# Nanobody variants against UPF0297 protein JR334_04870

Target, UPF0297 protein JR334_04870: MPEEFESTMQFSSEELQEEKVREVIKQVFEALEEKGYSPANQLVGYLLSGDPAYITSYNNARTIISTLERDEIVKVLLNSYLRTKTASE

Starting nanobody, numbered sequentially along the chain: QVQLVETGGGLVQPGGSLRLSCTASGFTVIDYTMNWVRQAPGKGLEWLSSIWKNSDITTYADSVKGRFTISRDNAKNTLYLQMNSLQPDDTAVYFCARLRSLSNDNGKDYWGQGTQVTVSS

Co-folded model of the target and the binder:
């Protein structure tokens, strides 16, 4: 494989993984909101404790979020905030 | 040592179906979350689906949900993507991949060579 192709795939891999995590967070947020929870509060509870009971089982949200490592989720959220804050300032 | 080989691509008419295979060597596929990704002509990579390690849990991008199904045959160490209701904008090179965790800066990504899928009348 050409070195340029391999380097491009490495860059795109991180963006793909972030896109995958964002889609999971979106689905979980929507399920929590539909069930009448405050999604941010429930997500914070889950992220800090690791207790999946914070996340509704509705629409498979509990199952799907449990497939990600919590530190991956936190990293994606932090990068999204820091990149947006840096760009706007 | 780690290798991924995609097969099953080809030319298909709109509305048709294809089943892609990805045979792995150098590792056991159930021990890793495995992914299907595609690249349409002149576009970037698009994540399509994952099947999660040590489970049968699957996730899909909205663009393929309901039409594509990821699966794994542990005895053959092989990953599959069943693609139904194919349309011209599904035309792309399709890759299987074992991607590192975002939490592991020292991990490596492993990609197959890709298989071409062309949807045209």
């Amino acid at each position: 494989m050409p070195e340029e192709f391999e380097s491009t795939m490495q860059f795109s891999s991180e963006e793909l993984q972030e896109e995958k995590v964002r889609e999971v967070i979106k689905q979980v947020f929507e399920a929590l909101e539909e069930k009448g929870y405050s999604p941010a509060n429930q997500l914070v509870g889950y992220l800090l404790s690791g207790d999946p009971a914070y996340i509704t089982s509705y629409n498979n949200a509990r199952t799907i979020i449990s497939t990600l490592e919590r530190d991956e989720i936190v990293k994606v959220l932090l990068n999204s905030y820091l990149r947006t804050k840096t760009a706007s300032e | 040592q780690v290798q991924l080989v995609e097969t099953g691509g080809g030319l298909v008419q709109p509305g048709g179906s294809l089943r892609l295979s990805c045979t792995a060597s150098g590792f056991t596929v159930i021990d890793y979350t495995m992914n299907w990704v595609r690249q349409a002509p002149g576009k970037g990579l698009e994540w399509l689906s994952s099947i999660w390690k040590n489970s049968d849990i699957t996730t899909y991008a909205d663009s393929v949900k309901g039409r594509f199904t990821i699966s794994r045959d542990n005895a053959k160490n092989t990953l599959y993507l069943q693609m139904n209701s194919l349309q011209p904008d599904d035309t792309a090179v399709y890759f299987c991949a074992r991607l590192r965790s975002l939490s592991n800066d020292n991990g490596k990504d492993y990609w197959g060579q890709g298989t071409q899928v062309t949807v045209s009348s």

All structures and outcomes here are computed predictions, and none has been confirmed by experiment.

## Round 1

Q: In the nanobody, CDR1 residue T33 grazes target K20, while in CDR3 the R100 backbone hydrogen-bonds to target Q17 and D109 to target S13. What does T33V+R100K+D109E do?

A: It scores below the starting design, which is kept. The variant cannot be placed reliably on the target, so no contact explains the result or singles out one replacement.

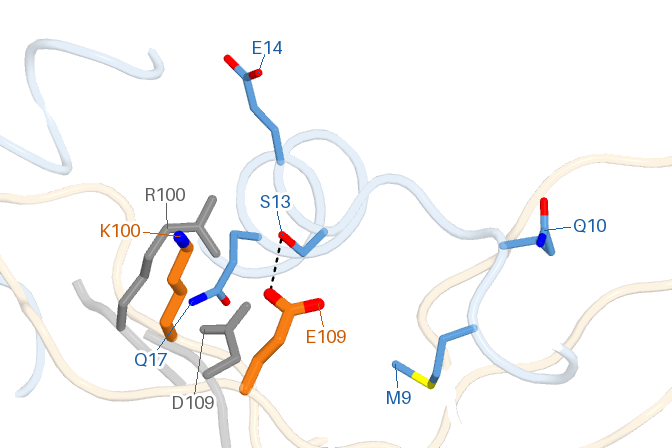
R100K and D109E near target M9, Q10, S13, E14 and Q17, with old side chains gray, new ones orange and target residues blue. These views use one predicted model apiece and draw its polar contacts as dashes; the text goes by what most predictions agree on, which may be fewer bonds.

## Round 2

Q: D109Y puts an aromatic ring where the nanobody hydrogen-bonds to target S13. How does it fare?

A: Predicted binding is reduced, and D109 stays. The binding geometry is again uncertain, though a short polar side chain may suit this spot better than a ring.

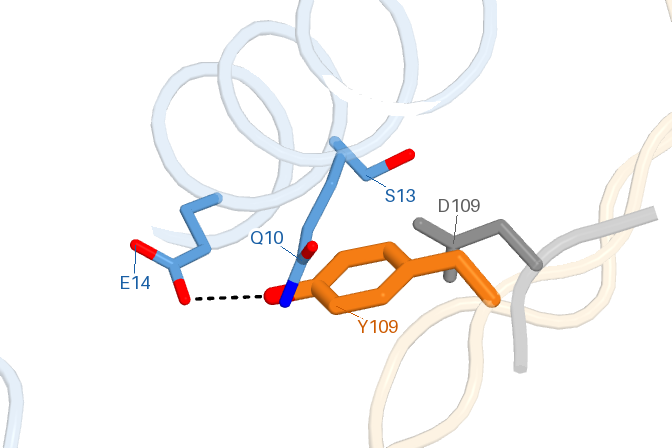
D109Y beside target Q10, S13 and E14.

## Round 3

Q: In CDR3, L102 rests against target E14, Q17 and E18, and its backbone hydrogen-bonds to target E72 and K75. Nanobody S103 and D109 bond to target D71 and S13, respectively. What follows from L102V+S103K+D109R?

A: The variant underperforms in silico and is dropped. Positive charges might seem suited to this acidic surface, but without a dependable model of the complex, the cause remains open.

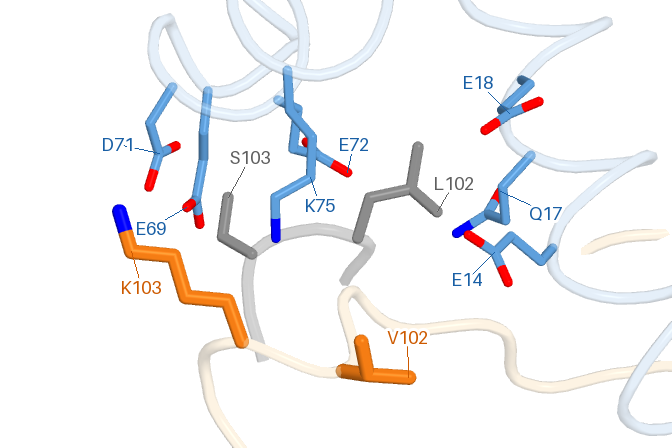
L102V and S103K, overlaid on the earlier design's pose, with target E14, Q17, E18, E69, D71, E72 and K75.

## Round 4

Q: CDR3 residue D105 forms a salt bridge with target K75. What is the effect of D105P?

A: It is predicted to improve binding and gives the best design so far. P105 makes no lasting target contact, while nanobody W52 gains packing against target V24. Proline restricts the backbone, so it may hold the loop in a shape worth more than the salt bridge.

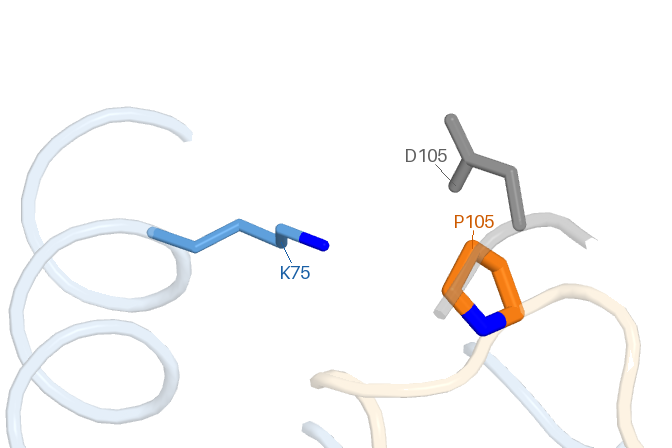
D105P with target K75.

## Round 5

Q: W52 in CDR2 lies against target K20, V24, T67 and L68. How does W52K compare?

A: It scores far above the best design so far and is carried forward. K52 hydrogen-bonds to the backbone of target S66 and touches T67. Nanobody S50 gains a hydrogen bond to target K20, T59 reaches target V24, and I57 trades target I64 for T67, although nanobody K65 loses a salt bridge to target E23. A slender lysine probably lets CDR2 settle better while supplying a donor for the target backbone.

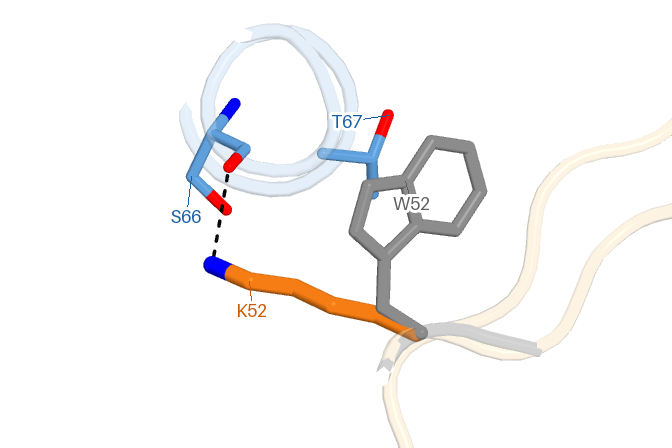
W52K near target S66 and T67, with the old binder overlaid on the new pose.

## Round 6

Q: S103 in CDR3 hydrogen-bonds to target D71. What happens with S103N?

A: Predicted binding is essentially unchanged, so S103 remains. N103 keeps the bond and adds contact with target E72, which suggests that either small polar side chain can serve here.

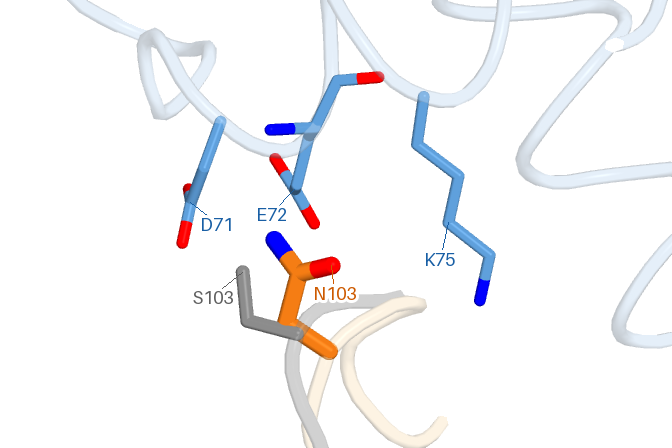
S103N with target D71, E72 and K75.

## Round 7

Q: S50 in CDR2 hydrogen-bonds to target K20. What comes of placing a negative charge there with S50D?

A: The modelled interface deteriorates sharply, and S50 is kept. D50 does touch target K20 and form a salt bridge with it. However, nanobody K52 now sits near that same positive charge and loses its bond to target S66, while nanobody T59 leaves target V24. The new ion pair seems to cost more in its surroundings than it returns.

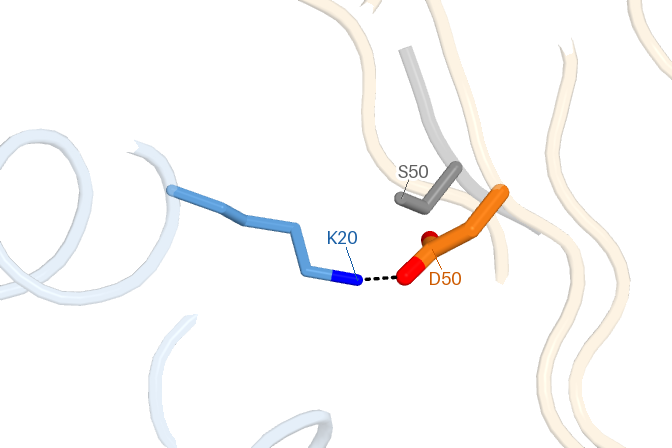
S50D beside target K20.

## Round 8

Q: D109F removes the CDR3 carboxylate that hydrogen-bonds to target S13. How does the design respond?

A: The replacement is predicted to impair binding and is set aside. F109 lies against target M9, Q10 and S13. Nanobody L99 moves from target Q17 to L16, and R100 exchanges its bonds to target S13 and Q17 for a backbone bond to S13. As with tyrosine, a ring here may disturb the seating of CDR3.

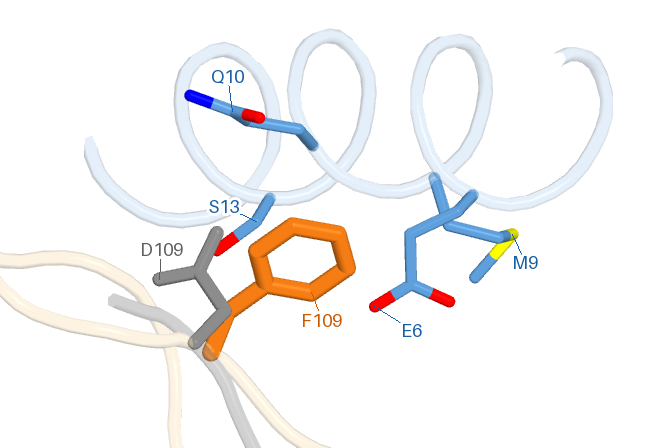
D109F among target E6, M9, Q10 and S13.

## Round 9

Q: Nanobody L102 contacts target E14, Q17, E18 and E72, with a backbone hydrogen bond to E72. What does L102V do alone?

A: It scores below the best design so far, so leucine stays. V102 touches target Q17, E72, K75 and V76 and bonds through its backbone to K75, while nanobody S101 loses its bond to target E72. Valine appears too short to reach target E14 and E18.

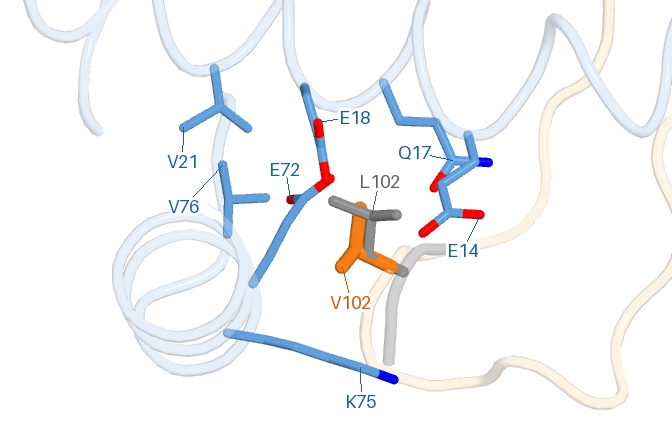
L102V with target E14, Q17, E18, V21, E72, K75 and V76.

## Round 10

Q: V29 in CDR1 has no persistent target contact. Nanobody K52 engages target T67 and the S66 backbone, and D109 bonds to target S13. What is the result of V29I+K52Y+D109S?

A: Predicted binding is greatly reduced, and none of these is kept. I29 stays off the target, Y52 leans on target K20 and T67, and S109 bonds to target Q10 and S13. CDR3 gains contacts, including a salt bridge from R100 to target E14, but nanobody S50 loses its bond to target K20 and T59 leaves target V24 and T67. The return of a large ring at position 52 is a plausible cause, though it is not isolated.

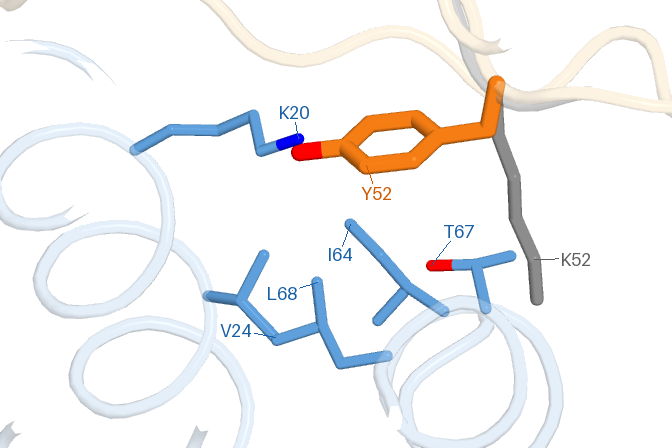
K52Y near target K20, V24, I64, T67 and L68, with the old binder overlaid on the new pose.

## Round 11

Q: T33 and N35 in CDR1 only brush target K20. Nanobody R100 hydrogen-bonds to target S13 and, through its backbone, to Q17. How does T33D+N35D+R100H perform?

A: It outperforms the best design so far in silico, and all three replacements are carried forward. D35 forms a salt bridge with target K20, which loses its bond to nanobody S50, while D33 has no stable partner. H100 touches and hydrogen-bonds to target E14 and keeps the Q17 bond. Nanobody K52 switches to the backbone of target T67. Pairing with K20 and E14 may both help, but their contributions cannot be separated.

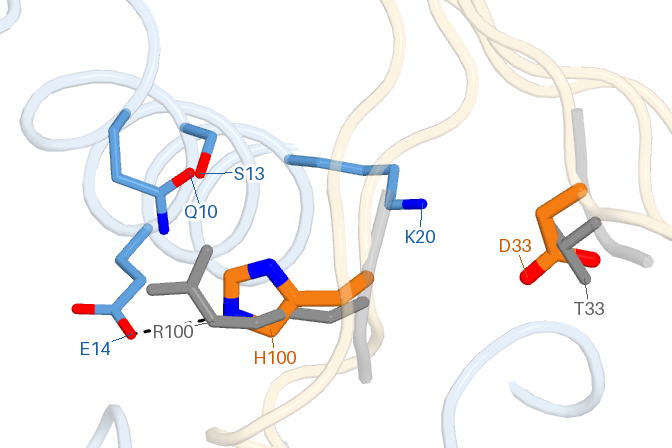
R100H and T33D with target Q10, S13, E14 and K20.

## Round 12

Q: In CDR3, L99 touches target L16 and S101 bonds to target E72. Nanobody L102 spans target E14, Q17, E18 and E72, with backbone bonds to E72 and K75. What does L99P+S101M+L102I bring?

A: The variant scores far below the best design so far and is discarded. The nanobody shifts on the target: P99 loses steady contact, M101 lies against target E69 and E72, and I102 retains only target Q17 and the backbone bond to E72. Framework contacts rearrange, and nanobody H100 loses its bond to target E14. Together the replacements probably reshape the loop.

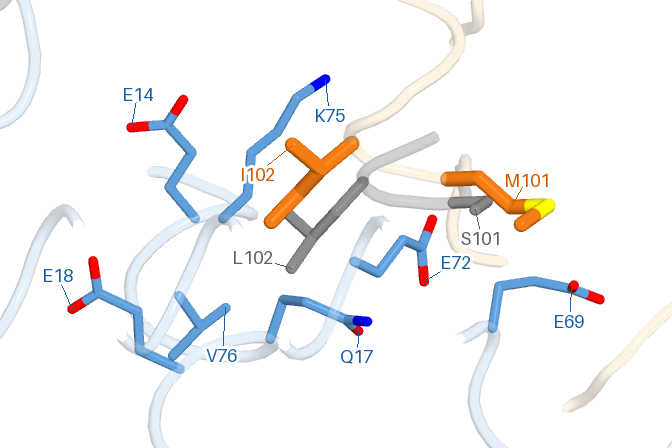
L102I and S101M with target E14, Q17, E18, E69, E72, K75 and V76.

## Round 13

Q: I57 in CDR2 rests on target T63 and T67. Nanobody S101 and L102 both bond to target E72, and L102 also reaches target E14, Q17, E18 and K75. What about I57M+S101T+L102Y?

A: The set is predicted to impair binding strongly and is not kept. M57 touches target T63 and S66, and T101 preserves the E72 bond. Y102 hydrogen-bonds to target E18 and also contacts E72, K75 and V76. Nanobody K52 gains a salt bridge to target E69, but positions 100 and 102 both lose target E14. That loss may matter, although no single replacement can be blamed.

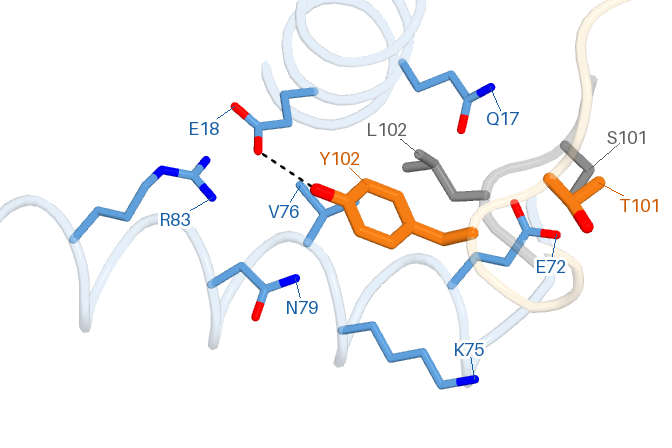
L102Y and S101T with target Q17, E18, E72, K75, V76, N79 and R83.

## Round 14

Q: S103Y enlarges the CDR3 side chain that hydrogen-bonds to target D71. Where does it rank?

A: It underperforms in silico, leaving S103 in place. Y103 still bonds to target D71 and packs against E69, D71 and E72, but nanobody S101 and L102 lose their hydrogen bonds to target E72. Since asparagine is tolerated, the bulk of the ring is the likely problem.

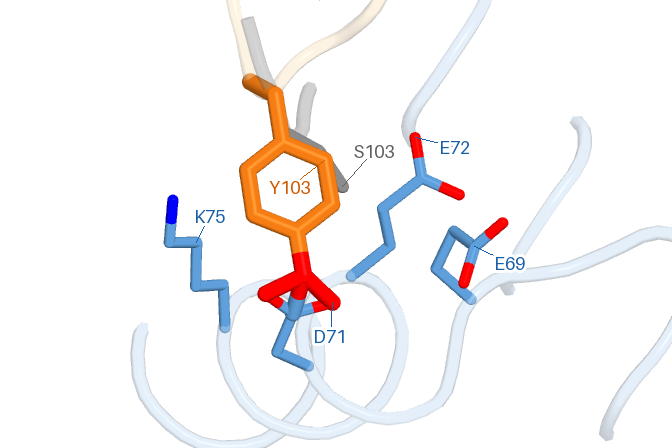
S103Y beside target E69, D71, E72 and K75.

## Round 15

Q: Nanobody K52 touches target T67 and hydrogen-bonds to its backbone. What does the nonpolar replacement K52L do?

A: The modelled interface deteriorates markedly, and lysine is retained. L52 contacts target V24 and T67, but its side chain cannot hydrogen-bond. Target K20 switches its salt bridge from nanobody D35 to D33, and nanobody I57 and T59 lose target T67 and I64, respectively. Removing the tryptophan's bulk thus seems insufficient, and the charged tip of lysine probably matters too.

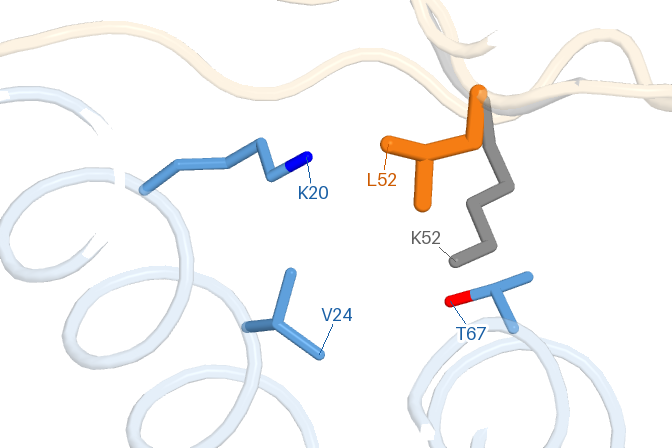
K52L near target K20, V24 and T67, with the old binder overlaid on the new pose.

## Round 16

Q: K52H offers a polar ring in place of the lysine that bonds to the backbone of target T67. How does it compare?

A: Predicted binding is reduced, so K52 stays. H52 touches target T67 without the backbone bond. Nanobody D33 and S50 pick up target K20, while framework D62 loses a bond to target Q27. Histidine may lack the reach to donate where lysine does.

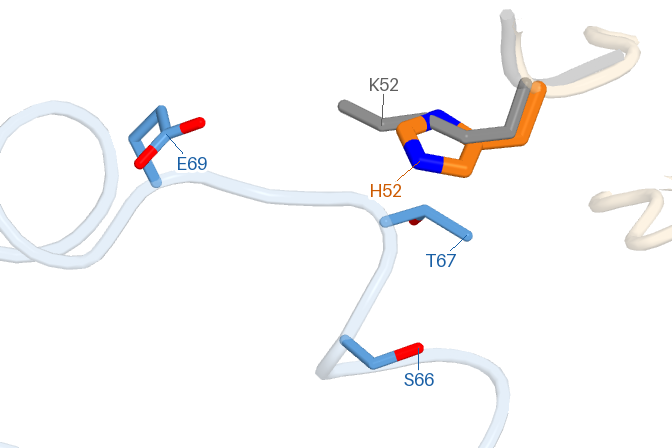
K52H with target S66, T67 and E69.

## What the predictions favor

The best design overall carries T33D+N35D+W52K+R100H+D105P. It scores far above the start, and its interface is predicted with confidence.

Final sequence: QVQLVETGGGLVQPGGSLRLSCTASGFTVIDYDMDWVRQAPGKGLEWLSSIKKNSDITTYADSVKGRFTISRDNAKNTLYLQMNSLQPDDTAVYFCARLHSLSNPNGKDYWGQGTQVTVSS

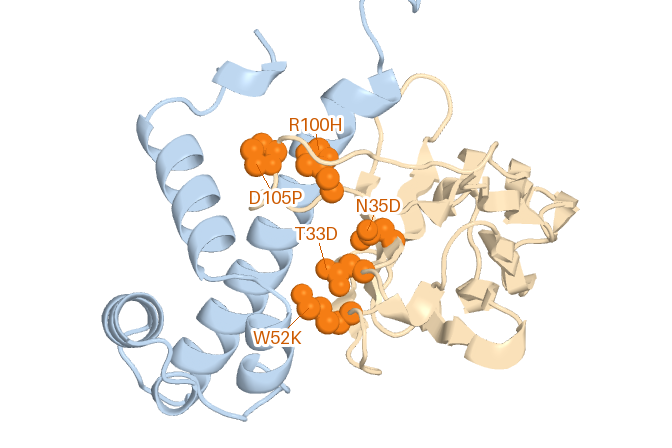
The whole final complex, with the target pale blue, the nanobody pale orange and side chains that differ from the start as orange spheres.

The clearest preference is for lysine at nanobody position 52, where a long, flexible donor reaches the target backbone at S66 or T67. Nearby, nanobody I57 and T59 cover target T63, T67, V24 and I64. Target K20 pairs with an aspartate at nanobody position 35, although that replacement is tested only in combination.

In CDR3, the predictions favor leucine at 102, bridging the target helices that carry E14 and E72. Small polar side chains at 101, 103 and 109 hydrogen-bond to target E72, D71 and S13, respectively. Nanobody H100 engages target E14, and proline is preferred to aspartate at 105 despite having no steady contact.

The framework, never varied here, also carries the modelled interface. Its hydrophobic V37, L45, F95 and W111 cover the patch around target M9 and L16, while W47 lies along target E19, K20 and E23.

The predictions disfavor rings or leucine at nanobody position 52, aspartate at 50, valine at 102 and aromatic side chains at 103 or 109. Against this target, an added salt bridge or extra packing tends to score poorly when it displaces the hydrogen bonds that appear to anchor CDR2 and CDR3.